Fitting an antibody to a cation transport regulator

Let's begin with the surface the binder covers. On this cation transport regulator from Hyphomicrobiales, it takes in two helical stretches, the loop between them and the tip of the C-terminal tail. Our binder is an antibody Fv, a pair of heavy and light variable domains. Every structure and every effect on binding here is computed by a prediction model, with nothing measured in a laboratory.

Here is the target, which may be one domain of the protein: MPYPSNADLPPAVRHHLPPRAQDLYREAFNDAWASYAGDERREEIAHRTAWAAVKRYFHKGAAGQWEPNVHESNPAPPGGASI

And here is the starting design: VH: QVQLQQSDAELVKPGASVKISCKASGYNFADSALHWAKQKPEQGLEWIGYINIESGKIKYNEKFKGKATLTADKSSSTAYMQLNSLTSEDSAVYFCKRGLERHWGQGTTLTVSS VL: DIQMTQSPASLSVSVGETVTITCRASENVSGLLAWYQQKQGKSPQLLVYAADRLADGVPSRFSGSGSGTQYSLKINSLQSEDFGSYYCQHLVYKPWTFGGGTRLEIK

Co-folded model of the target and the binder:
Amino acid sequence: MPYPSNADLPPAVRHHLPPRAQDLYREAFNDAWASYAGDERREEIAHRTAWAAVKRYFHKGAAGQWEPNVHESNPAPPGGASI
Amino acid sequence: QVQLQQSDAELVKPGASVKISCKASGYNFADSALHWAKQKPEQGLEWIGYINIESGKIKYNEKFKGKATLTADKSSSTAYMQLNSLTSEDSAVYFCKRGLERHWGQGTTLTVSS
Amino acid sequence: DIQMTQSPASLSVSVGETVTITCRASENVSGLLAWYQQKQGKSPQLLVYAADRLADGVPSRFSGSGSGTQYSLKINSLQSEDFGSYYCQHLVYKPWTFGGGTRLEIK
Repeated sequence: MPYPSNADLPPAVRHHLPPRAQDLYREAFNDAWASYAGDERREEIAHRTAWAAVKRYFHKGAAGQWEPNVHESNPAPPGGASI
Repeated sequence: QVQLQQSDAELVKPGASVKISCKASGYNFADSALHWAKQKPEQGLEWIGYINIESGKIKYNEKFKGKATLTADKSSSTAYMQLNSLTSEDSAVYFCKRGLERHWGQGTTLTVSS
Repeated sequence: DIQMTQSPASLSVSVGETVTITCRASENVSGLLAWYQQKQGKSPQLLVYAADRLADGVPSRFSGSGSGTQYSLKINSLQSEDFGSYYCQHLVYKPWTFGGGTRLEIK
């Protein structure tokens, strides 16, 4: 099922990701979900895609909090509306 | 059986625009995003963009922003791609596709010739 | 953009041989990779999705494998209908780019 807002995201995502990463997760999930209609693995692939998108721009820090990547050649993480 | 039926081949002059259609059948048109891809002769494939039929959300490959415009008509189960300001670099076969990797239309050949 | 490097660009082989085509991504694509077959004059057809899952109706002589940045399509006991072009595509984040293709020809 697509997520209309960050409040609808799974607890593990809401609890561990900062708001910008939640935006990215939701956008990537919803796009993959729309692309795999009728596939029995739709949800699995959509979650896997969403995490891959987050990991491109964020990493898990030492305290378990997700933080933006700080490499200067990386673009800023995209806003939720522009993926 | 899913079918994506595209409009016929086009031969056009540089600077013109064309609108390629993709009529869907055999599935619920609103349930899947409709994607477009370009294949130049003797080259690989490029993703152009998608339109989410249910929400109307549109995303483009940055390379094709301003070149391509995606629309859809739910009532006729038809998606459209308009290509503007055509040059010889736009000569290619264009495909519509259901989702990122699923069913493909038969392709529409565009030839831009001076 | 994630760049997909596909090799070989072309390959001449006989029916019955085993073929491996590779695809290297410039970044980790986390197994979100598809393989397509395109016969001359036809549209691409999905063979493998999610790196290693066969699409419906695809013969078991096809298999996909790989992780991270390195992926392969293997065709065991090649049949006459398998000649054509093959493409990989990553599906991580837009733009979803394709490999340059592999033309598989009869020796």

Binder residues carry H: for the heavy chain or L: for the light, and residues without a prefix are the target's. Numbering is sequential along each chain, not by an antibody scheme. Each step makes one or two replacements in the best design so far, which we'll call the reference.

We start with L:A50D. The predicted outcome is a large gain of affinity. In CDR-L2, the alanine only grazes target R48, whereas the aspartate forms salt bridges with both R41 and R48. A negative charge between arginines is a plausible reason for the gain. The pose also shifts, and H:A33 moves its backbone hydrogen bond from A34 to A37, while H:D31 gains one to G38. This design becomes the reference.

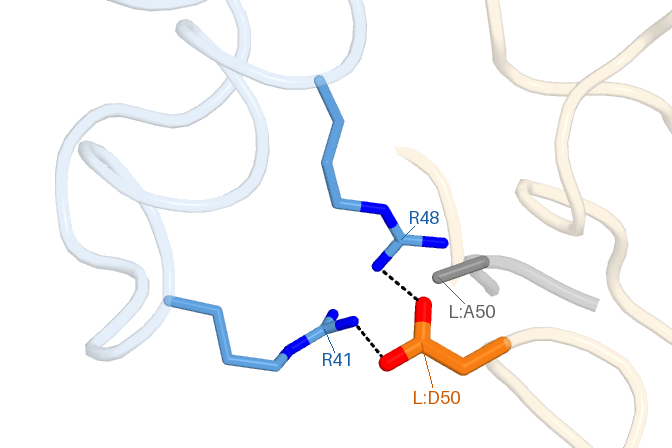
L:A50D beside target R41 and R48, with the old side chain in gray, the new one in orange and target residues in blue. The close-ups each come from a single predicted structure, whose polar contacts are dashed; a bond that most other predictions lack is treated as absent in the text.

Next, H:K59H, within CDR-H2, is predicted to strongly disfavor binding. The lysine makes only glancing contact with target D31, yet with histidine the model finds no pose it trusts. Losing a positive charge near an acidic residue may matter, but so faint a contact hardly explains so large an effect.

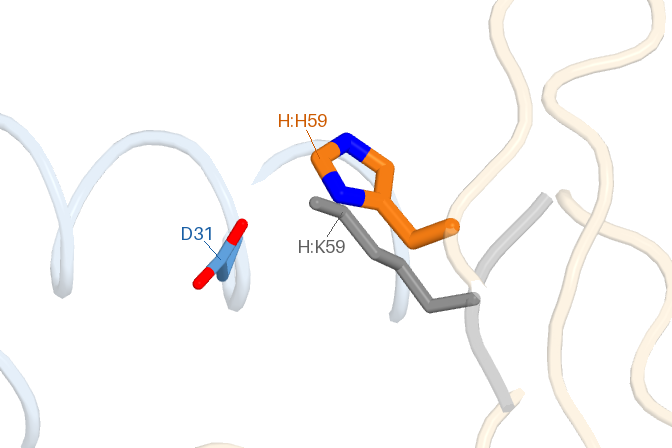
H:K59H, shown with target D31.

The H:E101R variant is one to drop, as it is expected to bind worse. This CDR-H3 glutamate has a salt bridge to target R41. Arginine instead lies against Y36 and pairs with D39, but it brings positive charge close to R41, and neighboring H:R102 loses its own bridge to D39. Repulsion and competition for the same partner probably outweigh the new contacts.

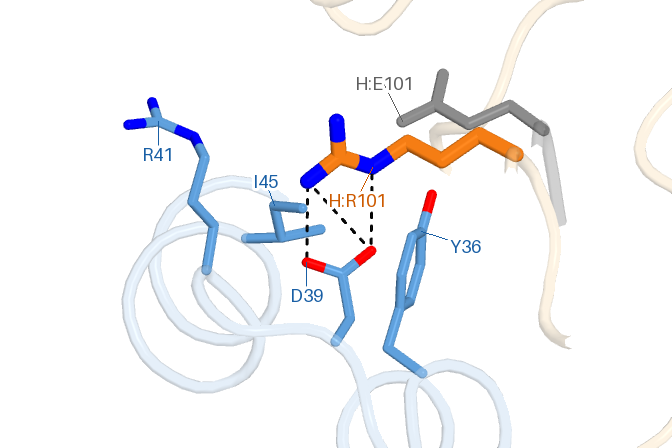
H:E101R among target Y36, D39, R41 and I45.

Now take H:S32M together with L:L32Y. The prediction is a large loss of affinity. In the reference, the CDR-H1 serine brushes A37 and G38, and the CDR-L1 leucine rests against R48. The variant cannot be placed reliably on the target. Both new side chains are larger, so crowding is possible, but we cannot assign the loss to either.

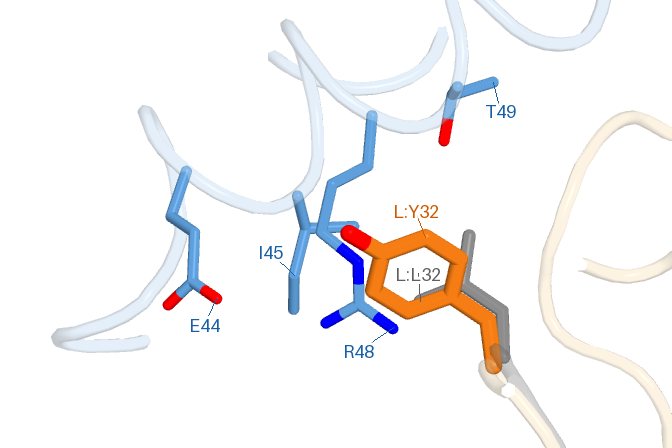
L:L32Y, with the variant laid onto the earlier design's pose, near target E44, I45, R48 and T49.

H:N52Y, in CDR-H2, disfavors binding in the model. The asparagine hydrogen bonds to the backbone of A34. Tyrosine leans on A34 and A37 and reaches R42 with a hydrogen bond, while the backbone bond between H:D31 and G38 disappears. Perhaps the ring makes its contacts at the expense of a close fit to the target's main chain. We keep the asparagine.

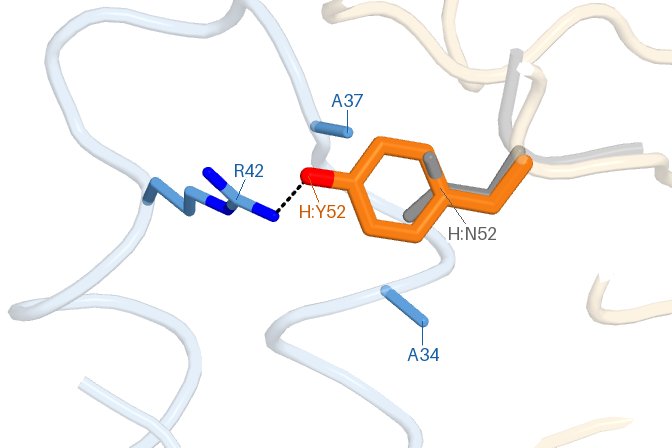
H:N52Y with target A34, A37 and R42.

The H:D31A variant brings no real gain or loss in predicted binding. This CDR-H1 position holds G38 through a hydrogen bond between backbones, which alanine makes too. That suggests the acidic side chain contributes little. The reference stays as it is.

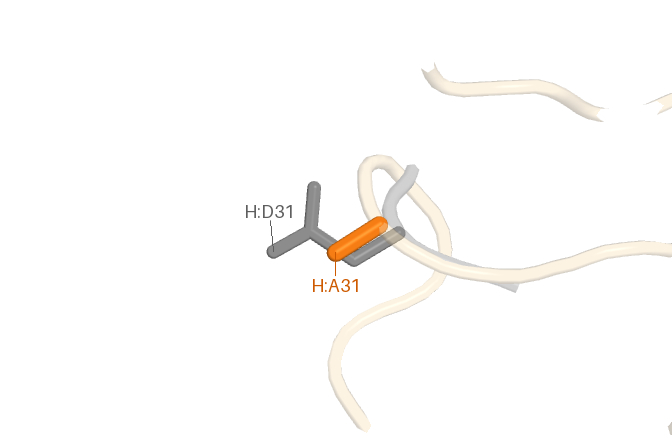
H:D31A, with no target residue near enough to draw.

Our next step is L:Y93F, and the computed outcome is a large gain of affinity. The CDR-L3 tyrosine sits against R56 and I83. Phenylalanine keeps those contacts and also settles against A52 and A53. The likely lesson is that these alanines offer a nonpolar surface, better suited to a ring without a hydroxyl. Elsewhere, H:K57 gains a salt bridge to target D31, while L:K94 loses its packing there. We carry this replacement forward.

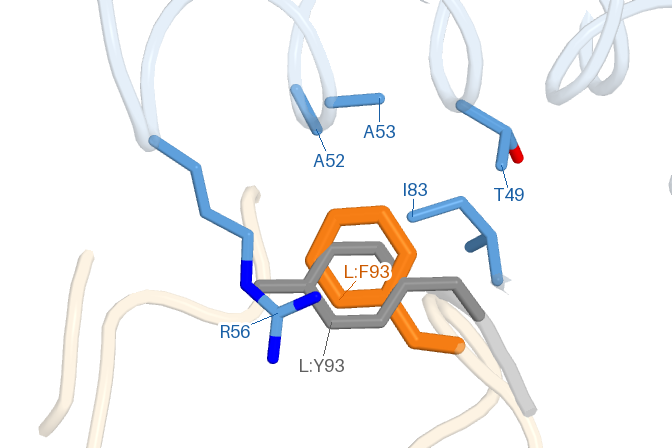
L:Y93F among target T49, A52, A53, R56 and I83.

Together, H:Y50K and H:R98N are predicted to disfavor binding strongly. In CDR-H2, the tyrosine's packing against A34 and S35 gives way to a lysine salt bridge with target D31. In CDR-H3, the arginine just reaches G38, and asparagine makes no lasting contact. Hydrogen bonds to the backbone of S35, A37 and G38 are lost as well. The new charge pair apparently cannot pay for all this, though the two replacements' effects can't be separated.

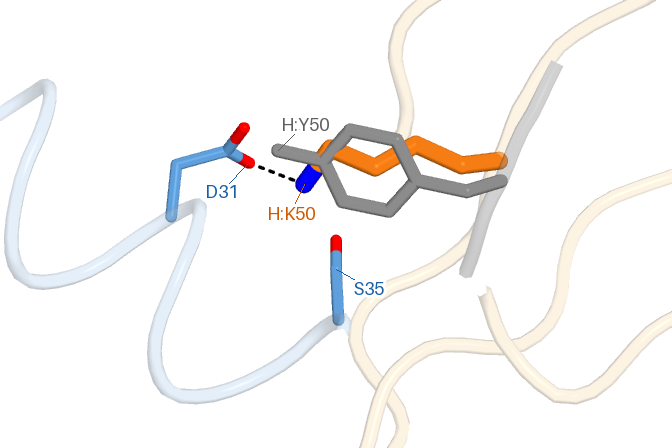
H:Y50K, with the old binder laid onto the new pose, beside target D31 and S35.

The variant with L:L32N and L:V92N is dropped, with far worse modelled binding. The leucine lies against I45 and R48, and the CDR-L3 valine lightly touches T49 and A52. With asparagine at both positions, no dependable pose emerges. Polar amides are costly to take out of water and may suit this helix face poorly, but either replacement could be responsible.

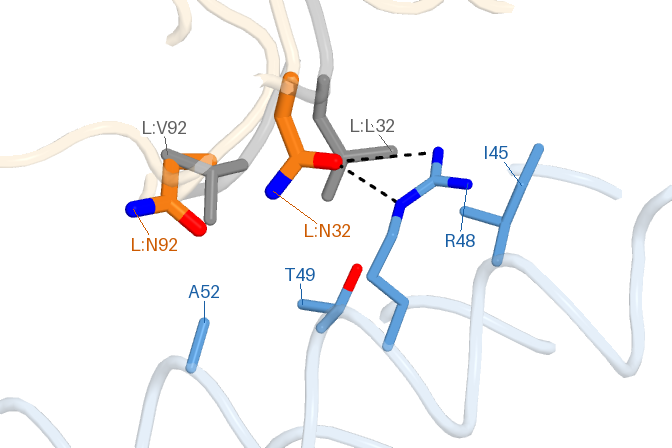
L:L32N and L:V92N with target I45, R48, T49 and A52.

Then comes H:N28T with L:F93V. The predicted outcome is a loss of affinity. Neither residue at the CDR-H1 position keeps contact with the target. In CDR-L3, the ring spans A52, A53, R56 and I83, whereas valine merely skims A53 and R56. L:D50 also loses its bridge to R41. Reduced packing is the natural suspect, although this step doesn't isolate it, and the reference stands.

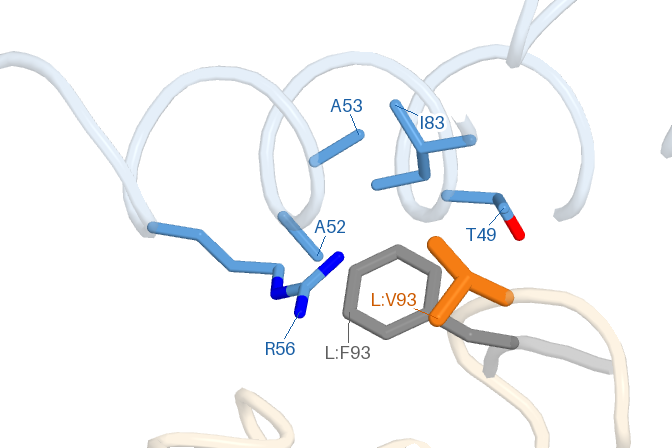
L:F93V among target T49, A52, A53, R56 and I83.

H:A33Y, within CDR-H1, strongly disfavors binding in the prediction. The alanine's backbone is hydrogen bonded to that of A37, and with tyrosine the model cannot settle on a convincing complex. Where main chains approach this closely, there is probably no room for a large ring.

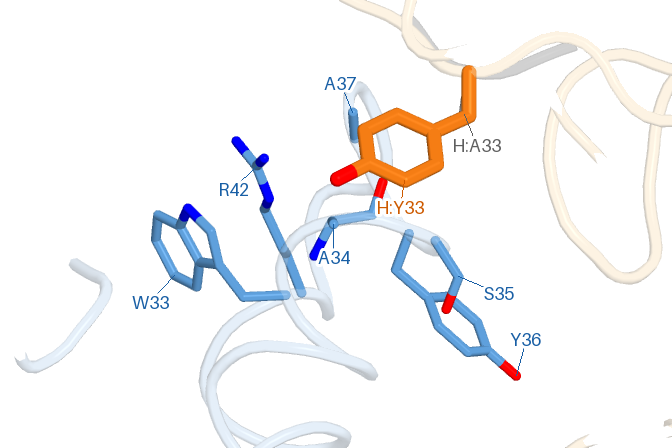
H:A33Y, with the variant laid onto the earlier design's pose, near target W33 through A37 and R42.

The H:H35E variant is set aside, since it is computed to bind far worse. The CDR-H1 histidine hydrogen bonds to the backbone of S35, while glutamate finds no stable partner on the target. The backbone bonds to A37 and G38 go too, as does the packing of H:Y50 against A34. A negative charge here may unsettle the heavy chain's fit along the loop.

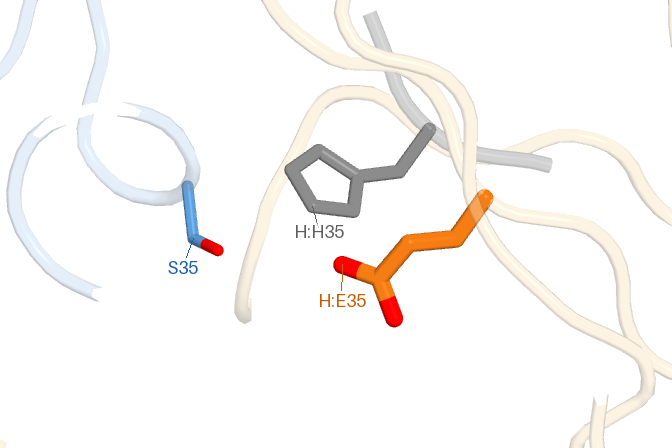
H:H35E beside target S35.

Now consider H:G99V with L:S30H. The prediction is a gain of affinity. In CDR-H3, glycine has no consistent contact, but valine nestles against Y36. In CDR-L1, serine only grazes R48 and A52, while histidine packs against A52 and K55. H:R98 gains a hydrogen bond to the G38 backbone, and H:Y50 one to target D31, although H:E101 and L:D50 lose their bridges to R41. Better packing seems to outweigh those losses. Neither replacement can claim the credit alone, and both enter the reference.

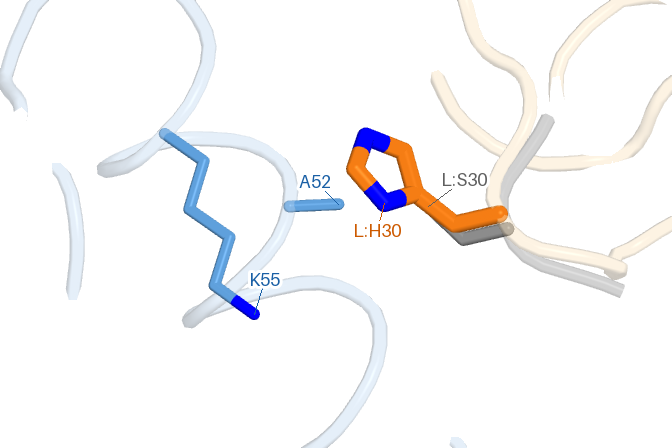
L:S30H with target A52 and K55.

H:D31L and L:E27Q together have a roughly neutral influence on predicted binding. Leucine trades the backbone bond to G38 for light contact with A37 and G38. In CDR-L1, glutamine turns a salt bridge with R56 into a hydrogen bond. Neither original interaction looks indispensable, though opposing effects could cancel. We carry neither replacement forward.

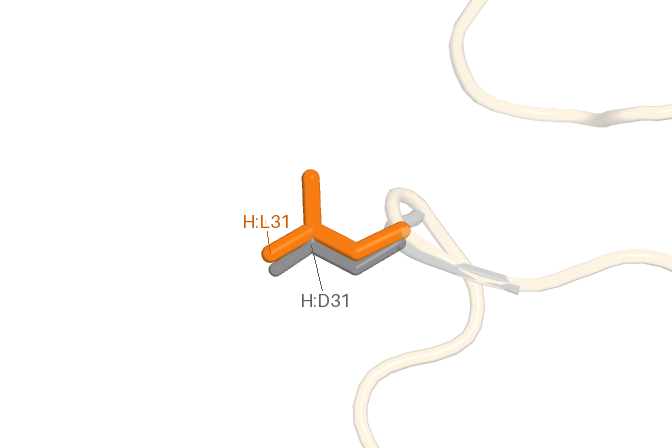
H:D31L, with no target residue close enough to appear.

The variant combining H:H35Y and L:V92F is one to leave behind, with weaker expected binding. Tyrosine loses the histidine's hydrogen bond and packing at S35. Phenylalanine presses on A52 and A53, where valine had only faint contact with T49 and A52, but L:F93 loses A52 and L:H30 loses K55. The neighboring rings may compete for one surface, or the tyrosine may be too bulky.

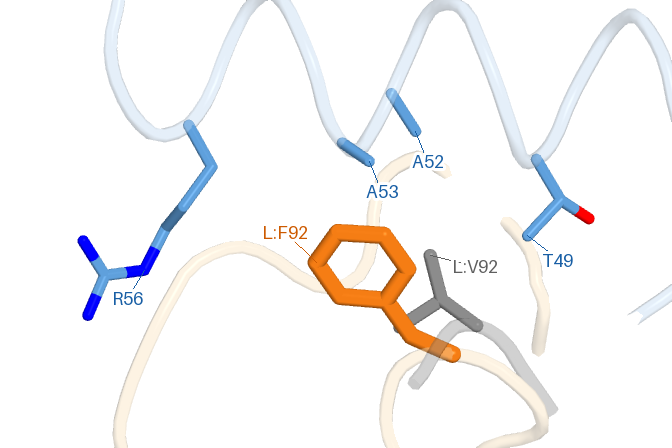
L:V92F among target T49, A52, A53 and R56.

For H:H35T, the predicted outcome is essentially no change in affinity, so the reference stays. Threonine also gives up the contacts with S35, and L:W96 now lies against that serine. Notice what this tells us about glutamate and tyrosine at the same position. All three lose the histidine's contacts, so that loss alone is unlikely to explain the poorer variants. Charge, bulk or the accompanying replacement are better candidates.

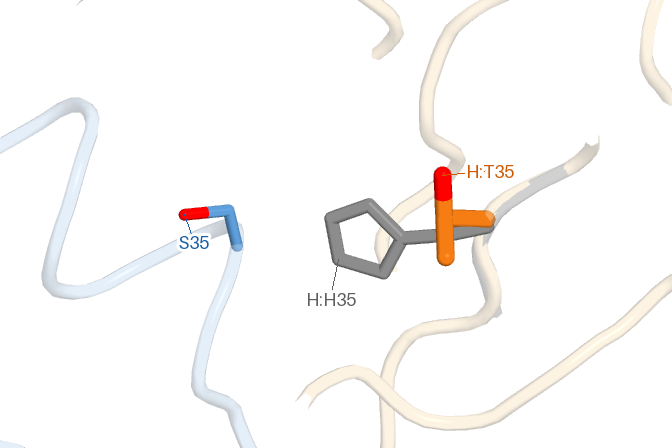
H:H35T beside target S35.

The best design overall therefore carries L:A50D, L:Y93F, H:G99V and L:S30H. It is predicted to bind far better than the starting design, and its interface is modelled with confidence.

Here is its sequence: VH: QVQLQQSDAELVKPGASVKISCKASGYNFADSALHWAKQKPEQGLEWIGYINIESGKIKYNEKFKGKATLTADKSSSTAYMQLNSLTSEDSAVYFCKRVLERHWGQGTTLTVSS VL: DIQMTQSPASLSVSVGETVTITCRASENVHGLLAWYQQKQGKSPQLLVYDADRLADGVPSRFSGSGSGTQYSLKINSLQSEDFGSYYCQHLVFKPWTFGGGTRLEIK

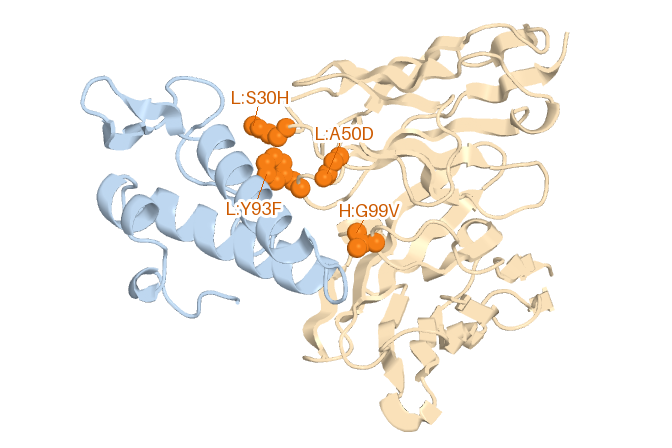
The whole final complex, with the target in pale blue, the binder in pale orange and the side chains that differ from the start as orange spheres.

So what does this target want from a binder? Along its arginine-rich helix, the predictions most clearly favor an acidic side chain at L:50, paired with R48, and a nonpolar ring at L:93, against A52, A53 and R56. They also favor, as a pair, valine at H:99 against Y36 and histidine at L:30 against A52 and K55. Leucine at L:32 and valine at L:92 seem worth keeping, though they were only changed alongside other positions.

Around target A34 through G38, the predictions favor a close approach to the backbone, with a small residue at H:33, asparagine at H:52, and probably tyrosine at H:50 and arginine at H:98. They prefer lysine to histidine at H:59, for unclear reasons. There is some freedom at H:31, and H:35 accepts threonine as well as histidine. What they advise against is a large ring at H:33 or H:52, a negative charge at H:35, and a positive charge at H:101, next to target R41.